# A nanobody against a Myxococcia globin

The target is a globin from Myxococcia: MNDPTPPESPYLRLGKEEGIRRLVELFYQYMSELPEAATIRNMHAEDISPMEDKLTVFLTGWMGGPERYRERFGRVIIPAAHEPYPIGSAERDQWLLCMRHALDAVEAEPDLIEMLMPAFTQMAEMCRTIDD

The starting binder is a 121-residue nanobody: EVQLVESGGGLVQPGGSLTLSCAASGSISRINIMAWYRQAPGKKRELVAGIVNDGTIRYMDSVKGRFTISRDNAKNSVYLQMNSLRAEDTAVYYCTAMAETEESGFPEPYWGQGTLVTVSS

Backbone model:
Amino acid sequence: MNDPTPPESPYLRLGKEEGIRRLVELFYQYMSELPEAATIRNMHAEDISPMEDKLTVFLTGWMGGPERYRERFGRVIIPAAHEPYPIGSAERDQWLLCMRHALDAVEAEPDLIEMLMPAFTQMAEMCRTIDD
Amino acid sequence: EVQLVESGGGLVQPGGSLTLSCAASGSISRINIMAWYRQAPGKKRELVAGIVNDGTIRYMDSVKGRFTISRDNAKNSVYLQMNSLRAEDTAVYYCTAMAETEESGFPEPYWGQGTLVTVSS
């Protein structure tokens, strides 16, 4: 089978930074609204705007867009930033659930979701602080 | 296309040691995370240890102090030094890497085929 030309990056396919920001906003809306996500929601500050911006900039670079995270927030230490919090498998799964809902809500193509979710799973697993 | 090849598994006595190695090959531009997972019969695959390109290391609690993960970025390799092995460490151990290729520019997970570690008296 001949490979086609390289596909567009997830950054482009999600609508660049604006589209990723909408994804992140929906992600946090689901975290606030879903009863199944109550544990990770309770770990977050009341004002989530700084977290939305931080995650948007991180995902933008991670998905193939401009890498502005280091310039704005310093070194990327996503797993270490979770060390003060009790993050087990339930919290990982809640994070992934919210992200899946957000991806569905922005109508991301099924093949893009299948590409992104395993990567999000490995990233989230590295953020766990509790074996369970 | 990225390929991961594990080595170093085998049969070992309780209290013994093994070193697992994994080398990633292919058109890799960056490897963001390398990690070892394991799966014992009838159990779910679980993270054993991981190392991020910024130096952050994660261990499962039951292996802390016994296992050490390390990474050689020049060789795109990850190692797991396993000391004080116990019967409960018996499993197939899988190397995984979250890697960007020159073609994709986006980190995706890749998995090795696994190497069997048996700890038996």

Residues are numbered sequentially along each chain, not by an antibody scheme, and belong to the binder unless assigned to the target. All structures and outcomes here come from computation, and none from experiment.

The site is largely helical. The nanobody's CDR3 loop covers a mostly nonpolar patch around target P10, W62, M63 and M115. Framework residues and CDR2 meet the target's stretch from E125 to D131, while CDR1 reaches target E67.

## CDR2 and the loop over target W62

Assume Y59→G is introduced. Is binding predicted to drop? Yes, sharply. Y59 has no steady contact with the target, yet the variant cannot be placed reliably, so contacts do not explain the loss. Replacing a large ring with flexible glycine may loosen the nanobody's own structure. Y59 stays.

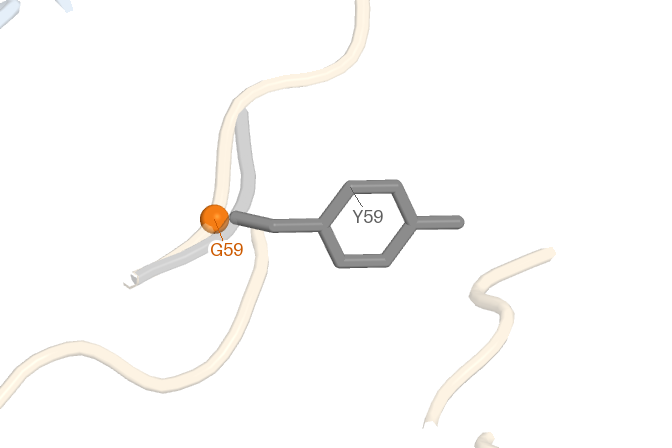
Y59→G, laid onto the earlier pose, with the old side chain gray and the new residue orange; target residues, blue in close-ups, are too distant to appear. Dashes in these pictures mark polar contacts in a single prediction; the text follows the consensus of the predictions, so the two can differ.

Is the E103→L + P109→D design a stronger or a weaker binder than the start? Far weaker, by prediction, with no dependable pose. E103 only grazes target P6, whereas P109 rests against target P118, A119 and Q122. Burying a charge there is plausibly costly, though the mutations are not tested apart. Neither is kept.

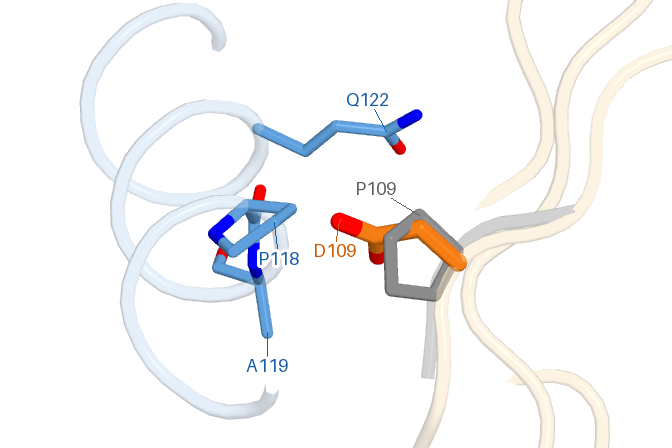
P109→D, laid onto the earlier pose, beside target P118, A119 and Q122.

Does R30→K + F106→Y improve binding, or is it a liability? Neither: it is predicted to be neutral. In CDR1, the salt bridge to target E67 fades to a glancing contact. In CDR3, tyrosine keeps target P10, M63 and M115, gaining S9 but losing W62 and L116. The start remains the best design so far.

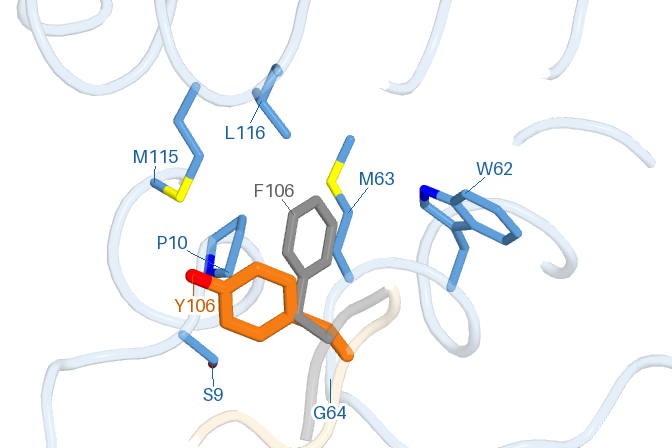
F106→Y among target S9, P10, W62, M63, M115 and L116.

How would you categorise P107→Y: affinity-enhancing, reducing or neutral? Enhancing, as computed. Both residues lie against target W62, but tyrosine adds a backbone-to-backbone hydrogen bond with it, and binder N32 now touches it too. Proline lacks a backbone NH and restricts the chain, so replacing it may be what permits the bond. This becomes the best design so far.

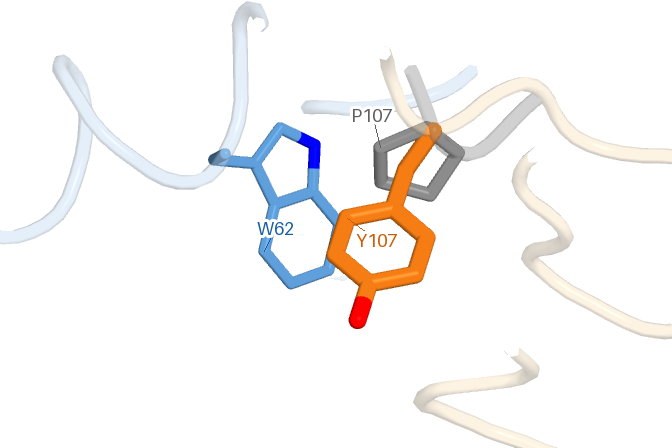
P107→Y beside target W62.

## CDR2, between target P79 and D131

Can you tell whether R58→Y weakens or strengthens the grip? It greatly weakens the predicted grip. R58 lies along target M126 and R128, hydrogen-bonds to the latter's backbone despite their like charges, and forms a salt bridge with target D131. With tyrosine, no reliable pose emerges, perhaps because nothing replaces these links. R58 stays.

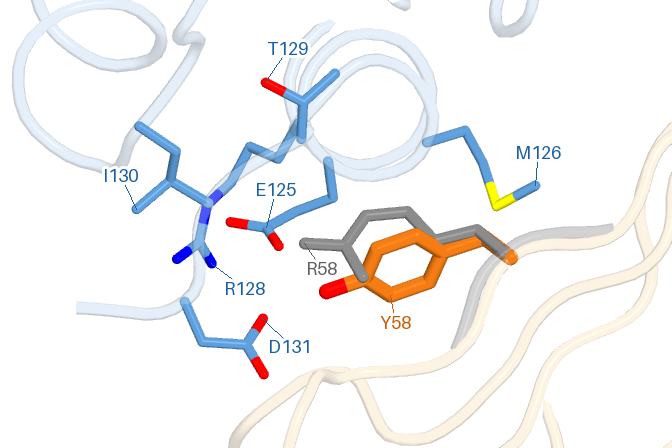
R58→Y, laid onto the earlier pose, near target M126, R128 and D131.

Would you say R58→N favours or disfavours binding? It is predicted to disfavour it strongly, again leaving the pose uncertain. Asparagine can form hydrogen bonds, but it is uncharged and probably too short to span arginine's contacts. It is set aside.

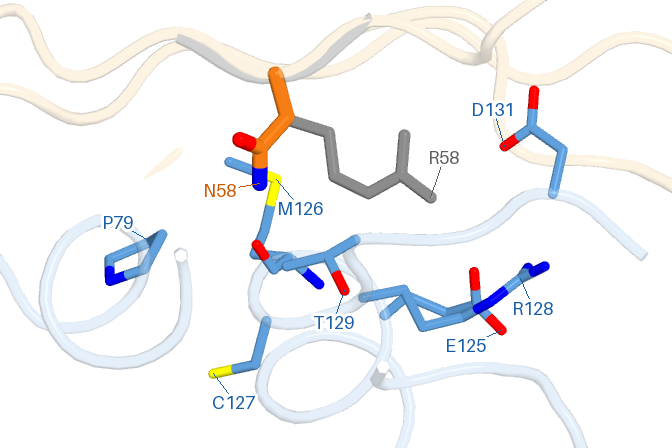
R58→N, laid onto the earlier pose, near target E125, M126, R128 and D131.

Suppose we introduce T56→Y + M98→N. Is binding predicted to drop? Yes. Y56 keeps threonine's contacts with target I77 and P79, adding target A80, M126 and a hydrogen bond to E83. In CDR3, however, N98 loses target W62 and A119, retaining only Q122, and Y107 loses its backbone bond. Removing methionine's nonpolar bulk may outweigh the gains. The pair is dropped.

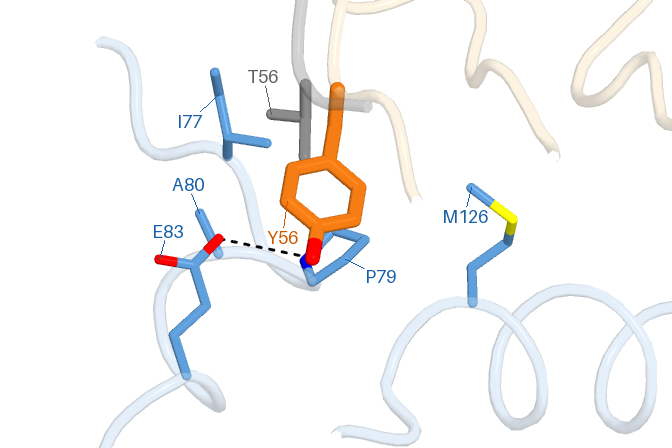
T56→Y among target I77, P79, A80, E83 and M126.

Which describes T56→F alone: stronger than the best design so far, or weaker? Neither; its modelled binding is about equivalent. The ring keeps target P79 and trades I77 for A80 and M126. Elsewhere, N32 gains a hydrogen bond to target W62, while M98 loses touch with that residue and R30 loses its salt bridge. Since a ring is tolerated here, M98→N seems the likelier cause of the preceding loss. T56 stays.

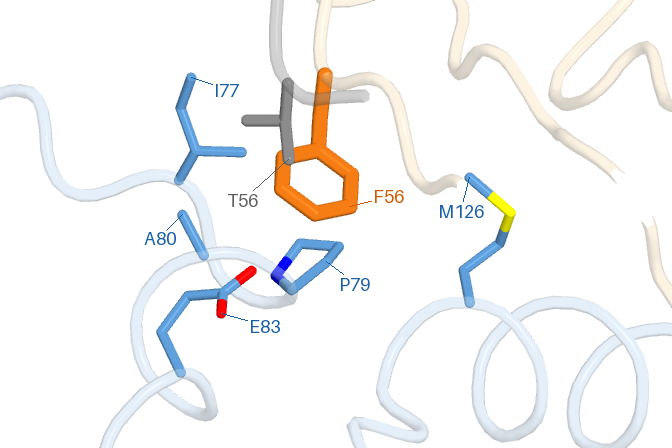
T56→F among target I77, P79, A80, E83 and M126.

## The CDR3 tip and CDR1

Is S104→R + F106→W an improvement or a liability? It improves predicted binding. S104 has no steady partner, but arginine reaches target P7. Tryptophan keeps target S9, P10 and M63, gives up M115 and extends over P7 and E8, while binder E108 picks up target M115. Broader coverage of the target's N-terminal loop may explain the gain, though neither mutation can be credited alone. Both carry forward.

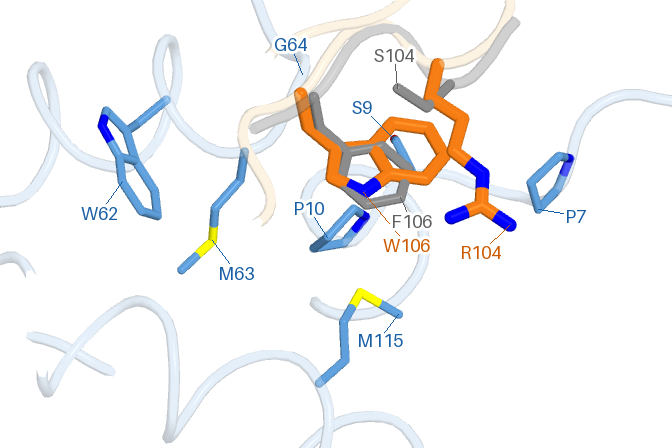
S104→R + F106→W near target P7, S9, P10, M63 and M115.

Where does G105→L belong: affinity-enhancing, reducing or neutral? Neutral, by prediction. Glycine grazes target G64, and leucine merely brushes target G64 and R70. Binder E100 gains a salt bridge to target R70, while I33 loses target I78. Leucine seems to find little to cover and is not kept.

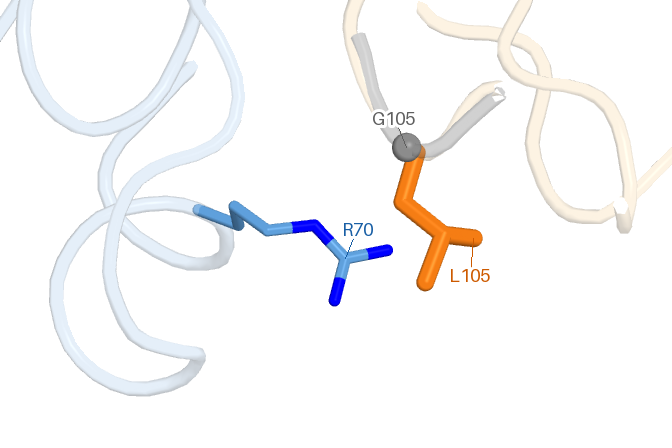
G105→L near target R70.

Would you expect R30→H to weaken or strengthen the grip? The computed grip is essentially unchanged. Histidine gives up the salt bridge to target E67, but binder E100 leaves that like charge and pairs with target R70, which may compensate. R30 stays.

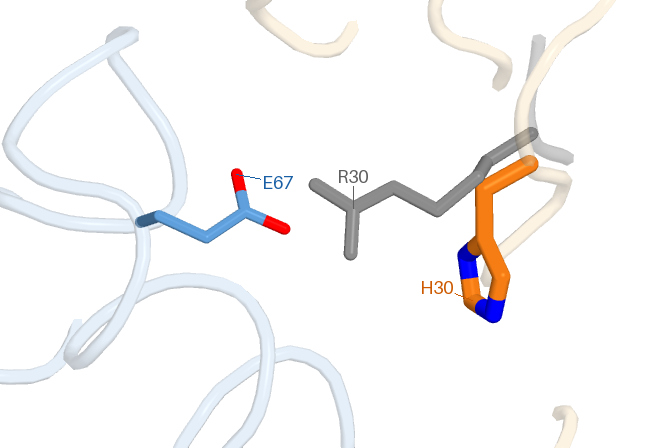
R30→H near target E67.

Does G105→Q + P109→L favour or disfavour binding? It is predicted to favour it. Q105, like glycine, only skims target G64. L109 keeps target P118 and exchanges A119 for Q122. Target Q122 also gains a contact from I33 and a hydrogen bond from framework Y37. A closer fit around this glutamine is a plausible cause, though neither mutation is isolated. Both join the best design so far.

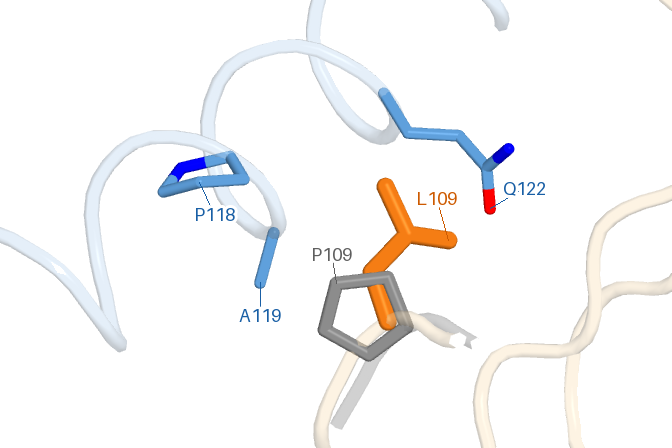
P109→L against target P118, A119 and Q122.

## The CDR2 strands and the CDR3 aromatics

Assume G50→Y + R58→Q is introduced. Is binding predicted to drop? No, it stays about level. Q58 holds none of arginine's contacts, but Y50 settles against target M126, which glycine scarcely reaches. Given the other results at 58, the ring may be compensating, although glutamine could simply be better tolerated. The pair is not adopted.

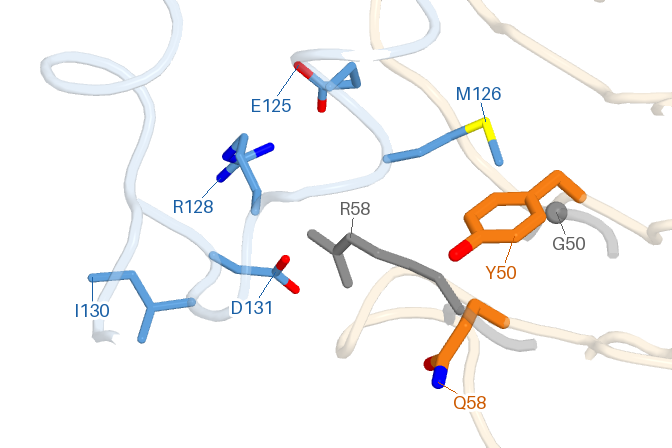
G50→Y + R58→Q near target E125, M126, R128 and D131.

Is the W106→Y + Y107→P design stronger or weaker than the best design so far? Weaker, as modelled. Y106 regains target M115 but loses target P7 and E8. P107 still touches target W62, without the backbone bond. Both losses undo contacts seen in earlier gains, and either may contribute. W106 and Y107 stay.

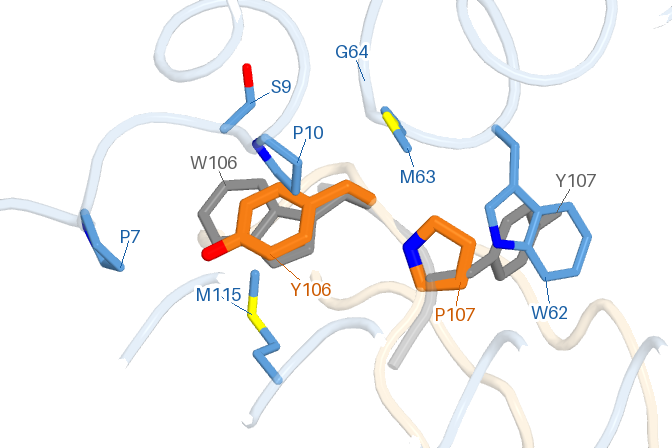
W106→Y + Y107→P near target P7, P10, W62, M63 and M115.

Does T56→H + W106→K help binding, or is it a liability? It is a large predicted liability. T56 now has no steady contact, and histidine reaches target P79 and A80 and hydrogen-bonds to target E83. Lysine, though, gives up target P7, E8 and S9 and lies among target P10, M63 and M115. The Y37 bond to target Q122 also disappears. A charge replacing a ring in this nonpolar patch is the likelier cause. Neither mutation is kept.

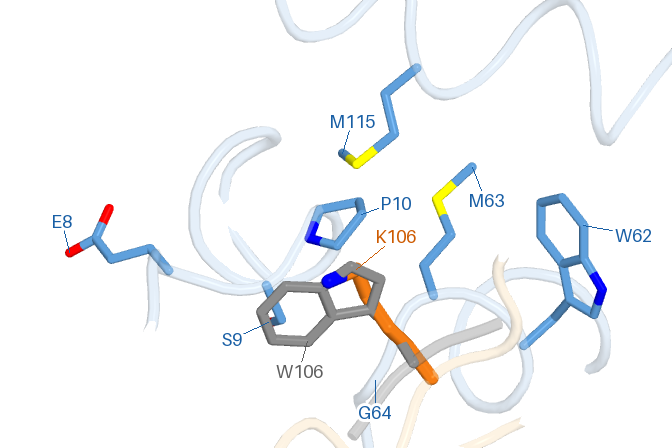
W106→K among target E8, S9, P10, M63 and M115.

## The whole interface

The best design overall carries S104→R + G105→Q + F106→W + P107→Y + P109→L. Its interface is modelled with confidence, and it is predicted to bind far better than the start.

Its sequence is: EVQLVESGGGLVQPGGSLTLSCAASGSISRINIMAWYRQAPGKKRELVAGIVNDGTIRYMDSVKGRFTISRDNAKNSVYLQMNSLRAEDTAVYYCTAMAETEERQWYELYWGQGTLVTVSS

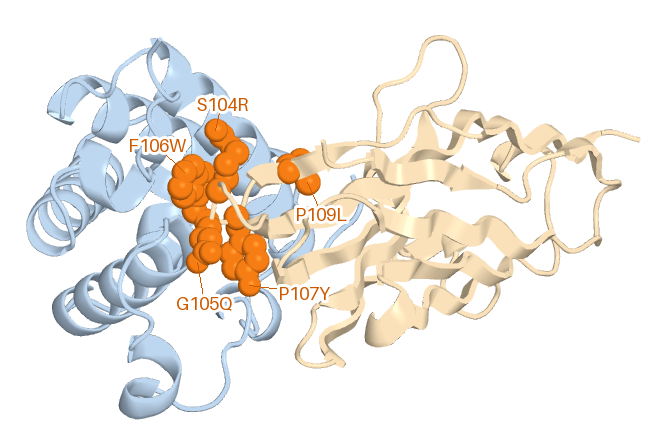
The final complex, with the target pale blue, the binder pale orange and side chains that differ from the start as orange spheres.

What does this target want? The predictions favour a CDR3 that covers its nonpolar patch: a large aromatic at 106 over target P7 to P10 and M63, and a residue at 107, such as tyrosine, whose backbone can bond with target W62. They also appear to favour nonpolar side chains at 98 and 109, around target Q122. Of the gains, only that at 107 is isolated; R104 arrives with W106, and Q105 with L109.

In CDR2, the predictions favour keeping Y59 and a long, positive R58 reaching target D131, whose replacement is tolerated only as glutamine alongside Y50. Single mutations at 30, 56 and 105 make little difference. The predictions argue against glycine at 59, lone tyrosine or asparagine at 58, and proline at 107. With less certainty, because these come in pairs, they also argue against lysine at 106, aspartate at 109 and a short polar residue at 98.